The target was the bacterial ribosomal protein L30E, with this sequence: MNDRILSLLGICKRAGKLITGADTTIDSIRKSKAKLVIFANDFSKSSKKSVQTAADECNVKTLTMNRSKEEIGFALGKICGVMTTEDKGFADKLEQLIENESGGELYDKI

The starting minibinder was: SLMEAIESIATYAVHNYKSEEEADKALDGAMILESYKKKGYLTSEDIKILNSEPFQKALNEYLKKLQ

Predicted complex (target, then binder):
């Protein structure tokens, strides 16, 4: 597997450190446990808004990776549009990998 | 088991190095083991990463837990 992001997500899941799904992610955010929220690039707009609202209110960072729900599903064993981890080590590494792949995506967009 | 080793090594790698280069080598080693589990062979480049000090340190920490 050449995909470092999806490989790390798979390992994170098997280590018991990956939370998947909108409702469970919001619960983790609201409990101040979520360290990073990650969206698929085709996550539905309405579900994404619900999660983003919770993340903004609780000051949790969100990123969108350039992977579809189906690509993530193949790596994780089920289709998934949104996920989080409560483990700072995995969160920090996932954040690094996703941001490095994006190149200039974090460039100011005002 | 190999799956438990992979999980332990990757978890150690993301928490226990200040150098990104060292953490990446240990993590790459865990990913190589996962790929090996599926494909059944290792390249010469894979073997170099598996012999690297950062990967060996993480592997040894897992092995200590088995005692």
């Amino acid at each position: 597997m050449n995909d470092r992001i999806l490989s790390l997500l798979g390992i994170c899941k098997r280590a018991g450190k990956l939370i998947t799904g909108a409702d469970t992610t919001i619960d983790s955010i609201r409990k101040s446990k979520a360290k990073l929220v990650i969206f698929a690039n085709d996550f539905s707009k309405s579900s994404k808004k619900s999660v983003q609202t919770a993340a903004d209110e609780c000051n949790v960072k969100t990123l969108t990776m350039n992977r579809s729900k189906e690509e993530i599903g193949f790596a994780l064993g089920k289709i998934c549009g949104v996920m989080t981890t409560e483990d700072k080590g995995f969160a920090d590494k996932l954040e690094q990998l996703i941001e490095n792949e994006s190149g200039g995506e974090l460039y100011d967009k005002i | 088991s190999l799956m438990e080793a992979i999980e332990s090594i990757a978890t150690y790698a993301v928490h226990n190095y200040k150098s990104e280069e060292e953490a990446d080598k240990a993590l790459d080693g865990a990913m190589i083991l996962e790929s090996y589990k599926k494909k059944g062979y290792l390249t010469s480049e894979d073997i170099k990463i598996l012999n690297s000090e950062p990967f060996q340190k993480a592997l040894n920490e897992y092995l200590k837990k088995l005692q």

Every verdict on binding, like every structure, came from a prediction of the interface rather than from measurement.

The first step made the binder substitutions p.Met3Trp/p.His15Lys. Met3 had only grazed target Arg14, while His15 hydrogen-bonded to target Asp87. The variant showed greatly reduced predicted binding and was dropped. It could not be placed reliably on the target, so no contacts explained the loss, though flexible lysine may have been a poor replacement for histidine despite Asp87's opposite charge.

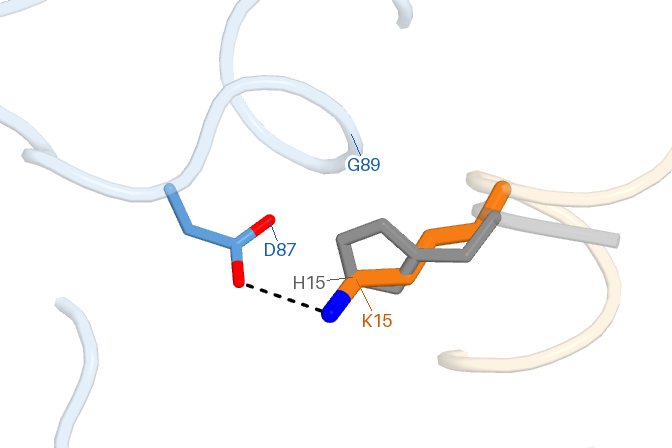
Binder p.His15Lys beside target Asp87 and Gly89, with the old side chain gray, the new one orange and target residues blue. Throughout, dashed lines are the polar contacts of just the one model drawn; only those that persist from model to model count as bonds in the text.

Next came p.His15Asn/p.Glu34Asp, changing that same histidine and the second-helix glutamate that formed a salt bridge with target Arg14. Of the two, parent and variant, the better predicted binder was the variant, which became the parent sequence. Asn15 kept the bond to target Asp87 and added one to the backbone of Gly89. Asp34 kept the bridge and also met target Ile11, although binder Lys37 now lay near the like-charged Arg14. The added contacts probably outweighed that repulsion, but either substitution could have been responsible.

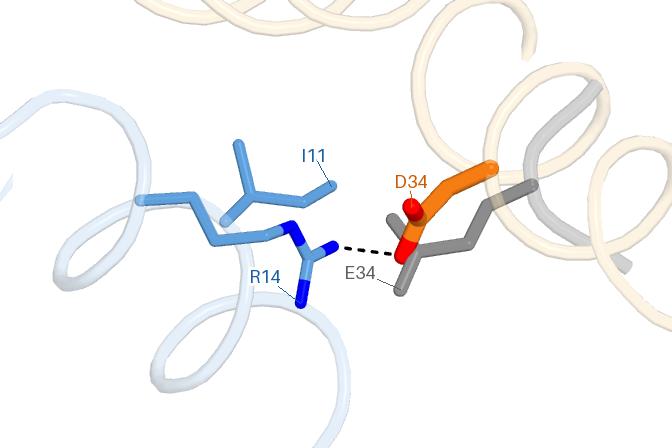
Binder p.Glu34Asp beside target Ile11 and Arg14.

In p.Asp28Glu/p.Met31Leu, both substitutions lay on the second helix, where Asp28 paired with target Arg4 and Met31 rested against target Ser7 and Leu8. The change seemed to do essentially nothing to predicted binding, and the parent sequence stayed. Glu28 preserved the salt bridge, while Leu31 touched only Ser7. Keeping an acid at one site and a hydrophobic residue at the other apparently sufficed here.

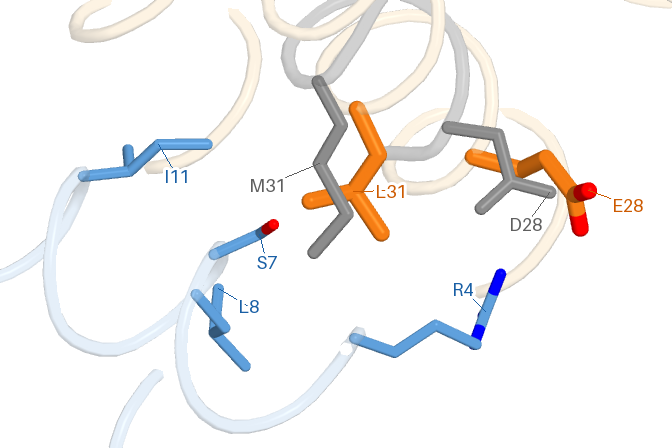
Binder p.Asp28Glu/p.Met31Leu with target Arg4, Ser7, Leu8 and Ile11.

The following step was p.Ala30Trp/p.Asp34Tyr. Ala30 had brushed target Ile11, and Asp34 had engaged both Ile11 and Arg14. The variant showed far weaker predicted binding, with no dependable placement. Tyrosine could not supply the negative charge for Arg14, and two large rings may have crowded Ile11.

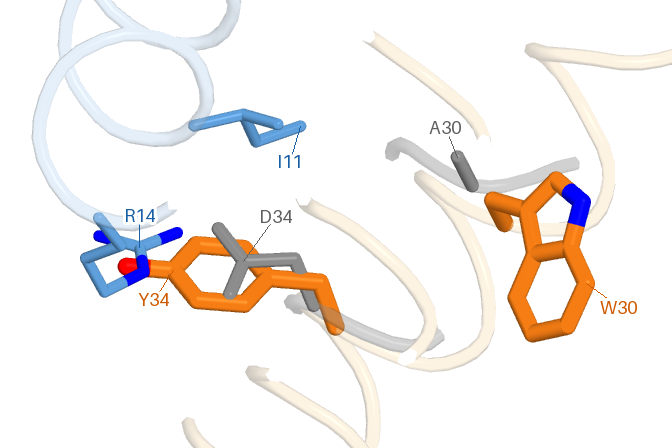
Binder p.Ala30Trp/p.Asp34Tyr, overlaid on the parent's pose, with target Ile11 and Arg14.

Then p.Glu7Pro/p.Glu20Lys replaced two glutamates. Glu7, in the first helix, lay against target Arg14 and Ala15, and Glu20, in the second, hydrogen-bonded to target Gln96. Between parent and variant, the predictions favored the variant by a wide margin, and both substitutions were carried forward. Pro7 touched the same two residues, and Lys20 leaned on Gln96 without the hydrogen bond. These contacts did not explain so large a gain. Proline's compact, nonpolar ring may have suited the surface at Ala15, but its share could not be separated from lysine's.

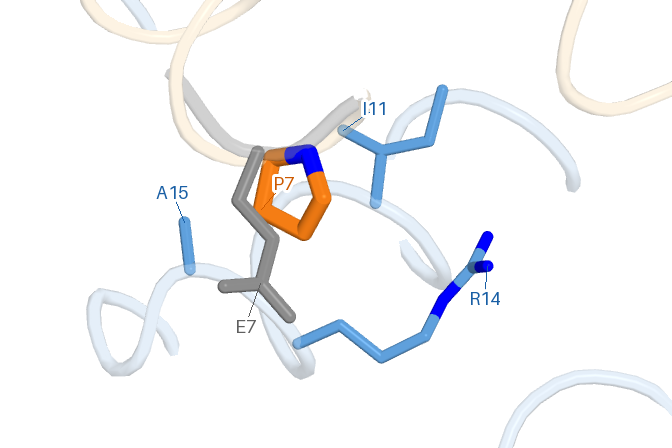
Binder p.Glu7Pro beside target Ile11, Arg14 and Ala15.

The step p.Asp24Leu/p.Leu27Trp centered on target Lys93. Asp24 had formed a salt bridge with it, while Leu27 nestled against both it and target Leu8. The change seemed to hurt predicted binding badly, and no trustworthy complex emerged. Lys93 presumably lost its charged partner just as a bulky ring intruded beside it.

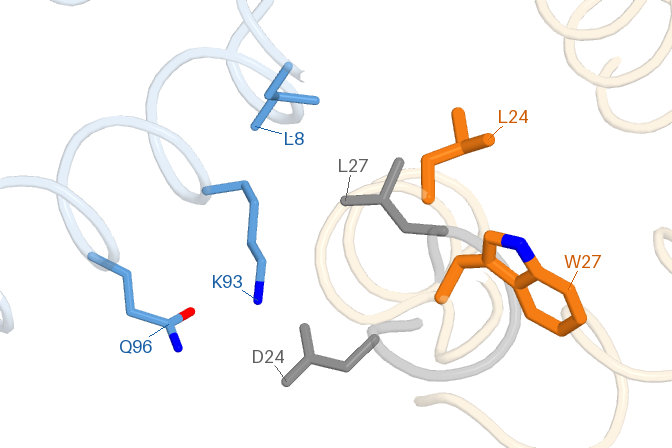
Binder p.Asp24Leu/p.Leu27Trp, overlaid on the parent's pose, with target Leu8, Lys93 and Gln96.

Next was p.Lys20Gln/p.Met31Ile. In the parent sequence, Lys20 touched target Gln96, and Met31 now stretched across target Arg4, Ser7 and Leu8. The variant showed sharply reduced computed binding. Gln20 gained a hydrogen bond to Gln96, but Ile31 only skimmed target Arg4, Ser7 and Ile11. Isoleucine, shorter and branched near the backbone, probably could not follow the surface as methionine had.

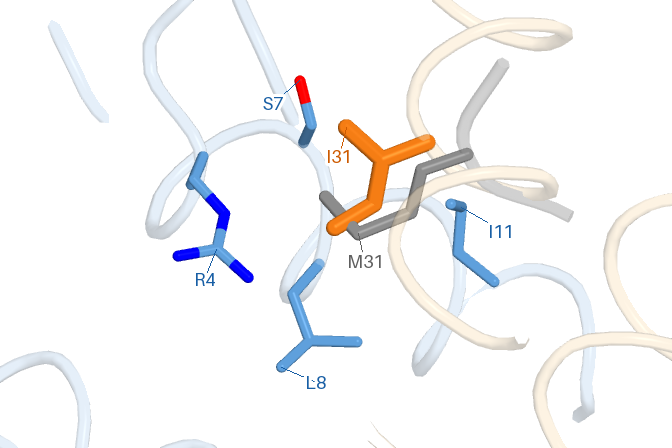
Binder p.Met31Ile with target Arg4, Ser7, Leu8 and Ile11.

With p.Asp24Glu/p.Asp28Asn, the step altered the aspartates bridging to target Lys93 and Arg4, respectively. Of the two designs, the parent sequence was predicted to bind far better, and the variant's position was uncertain. Asparagine removed one charge and glutamate lengthened the reach of the other, so both bridges may have suffered.

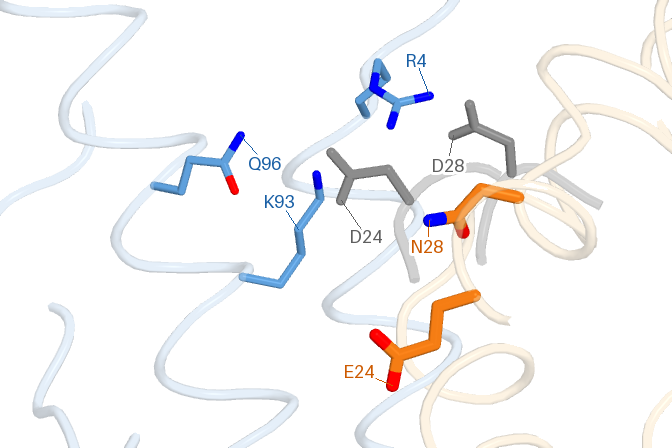
Binder p.Asp24Glu/p.Asp28Asn, overlaid on the parent's pose, with target Arg4, Lys93 and Gln96.

Then came p.Ala10Leu/p.Asp24Glu. Ala10 sat against target Phe90, and Asp24 was the partner of target Lys93. The change seemed to do serious harm to predicted binding, leaving no reliable contacts to inspect. Leucine may have been too large for the space beside Phe90. Glu24 had also now appeared in two losses, hinting that length mattered there as well as charge.

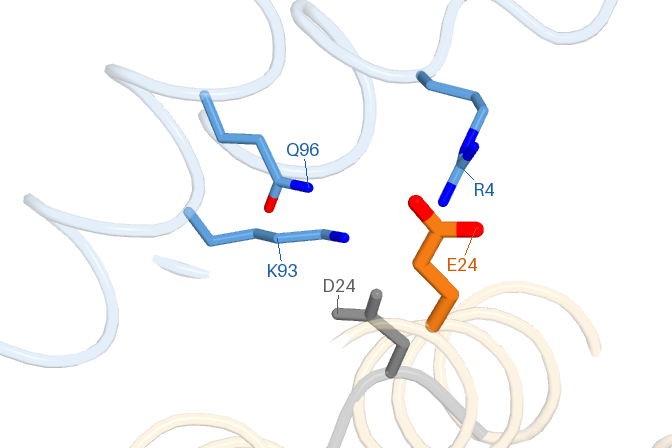
Binder p.Asp24Glu with target Arg4, Lys93 and Gln96.

The step p.Asp24Ala/p.Met31Trp again changed the partner of target Lys93, along with the methionine covering target Arg4, Ser7 and Leu8. The variant showed much poorer modelled binding and no well-defined docking. Alanine could form no salt bridge, and rigid tryptophan may not have fitted where flexible methionine lay.

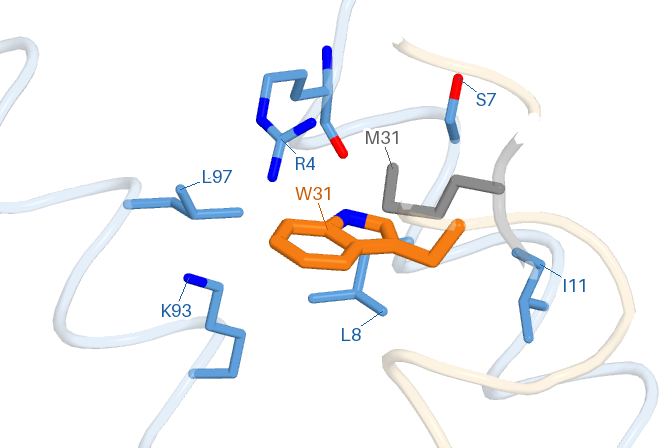
Binder p.Met31Trp, overlaid on the parent's pose, with target residues including Arg4, Ser7, Leu8 and Ile11.

In p.Ala23Ser/p.Met31Ile, the alanine had no consistent contact with the target, whereas the methionine spanned its Arg4, Ser7 and Leu8. The better predicted binder of the pair was the parent sequence. Ser23 made no lasting contact either, and Ile31 again only brushed target Arg4, Ser7 and Ile11. Poorer packing at position 31 was the likely cause, though the loss was smaller than when isoleucine came with p.Lys20Gln.

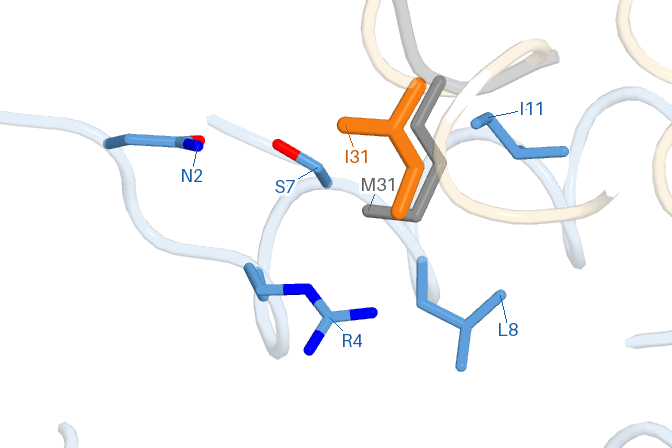
Binder p.Met31Ile with target Asn2, Arg4, Ser7, Leu8 and Ile11.

The next step was p.Thr11Ile/p.Asp46Glu. Thr11 lay against target Phe90, and Asp46, on the third helix, had no regular target partner. The change seemed to hurt considerably in the prediction. Yet Ile11 of the binder kept the Phe90 contact and added target Ala15, while Glu46 remained unengaged. The contacts offered no explanation for the drop.

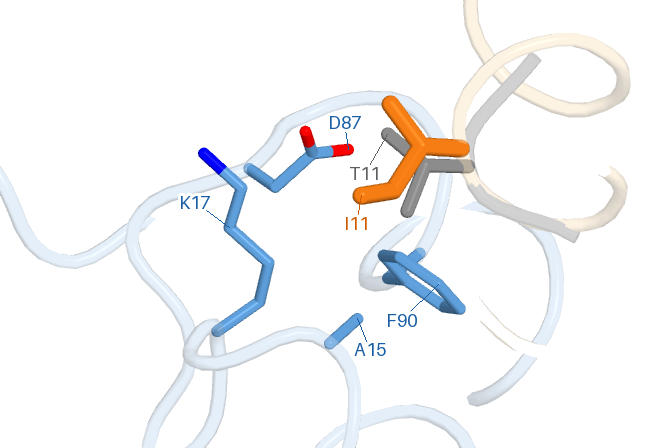
Binder p.Thr11Ile with target Ala15, Lys17, Asp87 and Phe90.

Then p.Ile6Lys/p.Asp28Pro replaced the isoleucine resting on target Ile11 and the aspartate paired with target Arg4. The variant showed a steep fall in predicted binding, and its placement was doubtful. Lysine brought charge to a hydrophobic contact, while proline removed an acid and may have distorted the second helix.

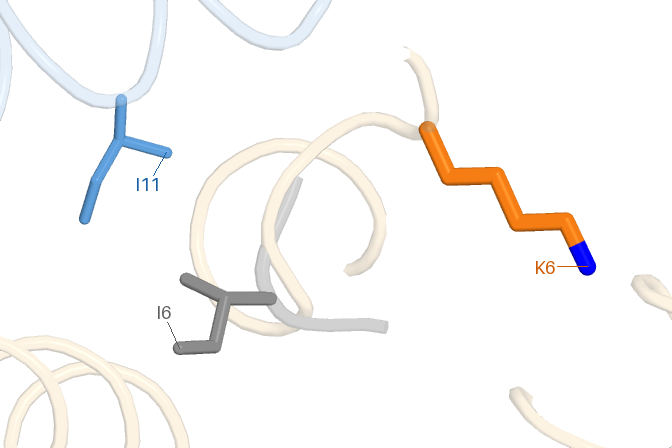
Binder p.Ile6Lys, overlaid on the parent's pose, beside target Ile11.

The step p.Met31Asp/p.Asp34Gln shifted a negative charge by about one helical turn. Met31 had covered target Arg4, Ser7 and Leu8, and Asp34 had met target Ile11 and Arg14. Of the two designs, the parent sequence was by far the better predicted binder, and the variant had no clear seat on the target. An acid probably suited Leu8 poorly, and neutral glutamine could not replace the salt bridge to Arg14.

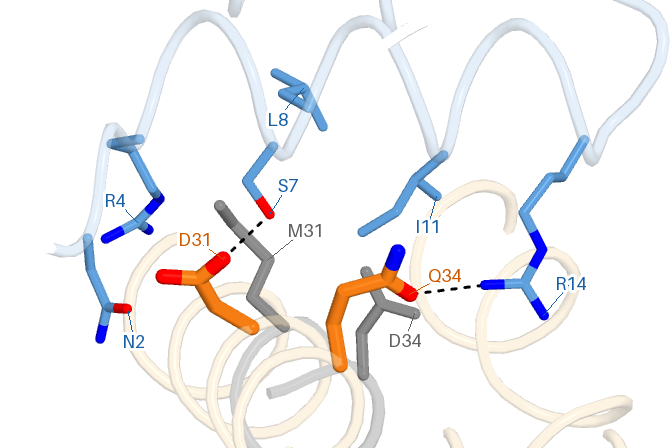
Binder p.Met31Asp/p.Asp34Gln with target residues including Arg4, Leu8, Ile11 and Arg14.

On the first helix, p.Ala10Trp/p.Val14Ser changed two residues lying against target Phe90, with Val14 also touching target Gly89. The change seemed to damage predicted binding severely, and the complex could not be modelled with confidence. Tryptophan may have overfilled the space, as suspected for leucine earlier, while serine offered less nonpolar surface to the ring.

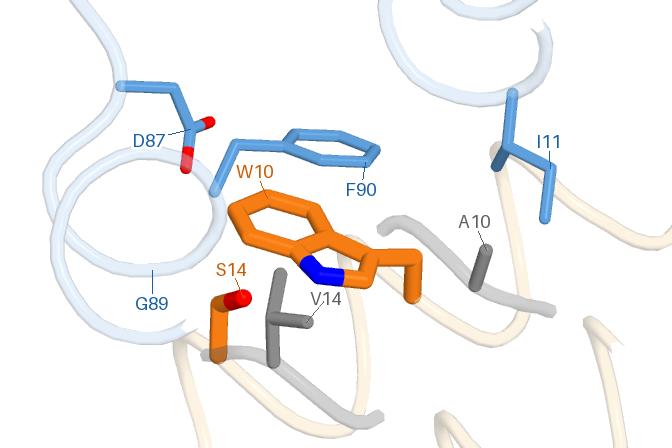
Binder p.Ala10Trp/p.Val14Ser with target Ile11, Asp87, Gly89 and Phe90.

Next, p.Ile6Arg/p.Asp24Ser revisited the hydrophobic contact with target Ile11 and the salt bridge to target Lys93. The variant showed much lower computed binding, without a credible bound arrangement. Arginine, like lysine before it, probably sat poorly against Ile11, and serine had no charge to offer Lys93.

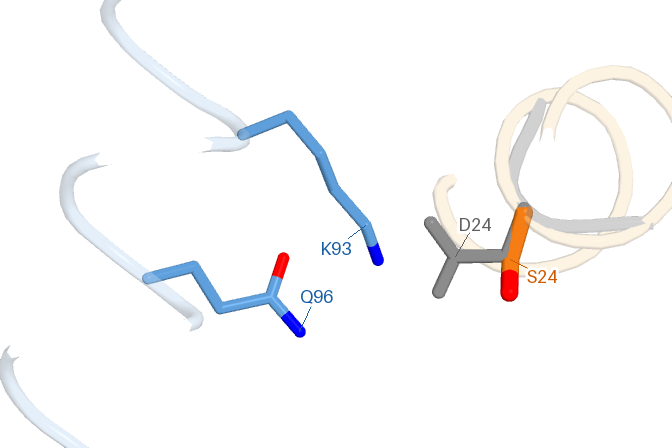
Binder p.Asp24Ser, overlaid on the parent's pose, with target Lys93 and Gln96.

The step p.Pro7Glu/p.Met31Leu restored glutamate where proline touched target Arg14 and Ala15, and put leucine where methionine spanned target Arg4, Ser7 and Leu8. Between the two designs, the predictions strongly favored the parent sequence. Glu7 formed a salt bridge with Arg14 but left Ala15, Leu31 lost Arg4, and binder Ser35 gained a hydrogen bond to target Asn2. Meanwhile, binder Thr11, Asn15 and Lys20 lost their respective contacts with target Phe90, Gly89 and Gln96, suggesting that the binder had shifted. Since Leu31 had been tolerated earlier, losing proline was the likelier cause, although that comparison involved a different parent sequence.

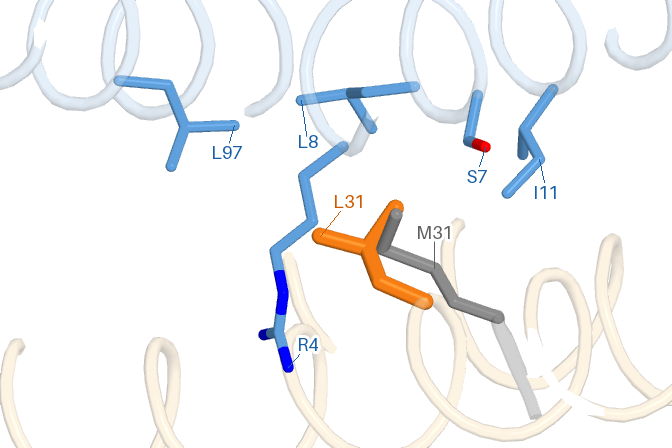
Binder p.Met31Leu with target Arg4, Ser7, Leu8, Ile11 and Leu97.

The best design overall, predicted to bind far better than the start, thus carried p.Glu7Pro/p.His15Asn/p.Glu20Lys/p.Glu34Asp: SLMEAIPSIATYAVNNYKSKEEADKALDGAMILDSYKKKGYLTSEDIKILNSEPFQKALNEYLKKLQ

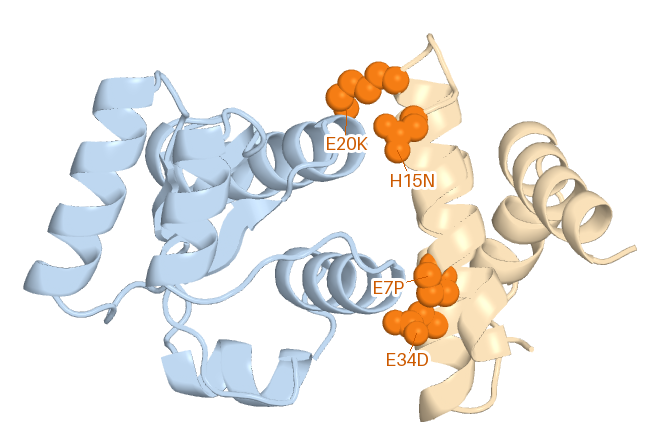
The whole final complex, with the target pale blue, the binder pale orange and side chains that differ from the start as orange spheres.

So what did this target want? Substitutions always came in pairs, so each preference remained an inference. The predictions favored a close-fitting, mostly nonpolar center: binder Ile6 on target Ile11, binder Ala10, Thr11 and Val14 around target Phe90, and binder Leu27 against target Leu8 and Lys93. At binder position 31 they favored a long, flexible methionine, with leucine tolerated in one setting.

Around that center, they favored acids facing the target's basic residues: Asp24 for Lys93, aspartate or glutamate at 28 for Arg4, and Asp34 for Arg14. The predicted gains came with Asn15, which bonded to target Asp87 and Gly89, alongside Asp34, and with compact Pro7 on target Arg14 and Ala15, alongside Lys20 on target Gln96.

The predictions went against designs with large aromatic residues in the center, charges at binder positions 6 or 31, isoleucine at 11 or 31, a neutral residue in place of any of the three bridging acids, or even the longer glutamate at 24.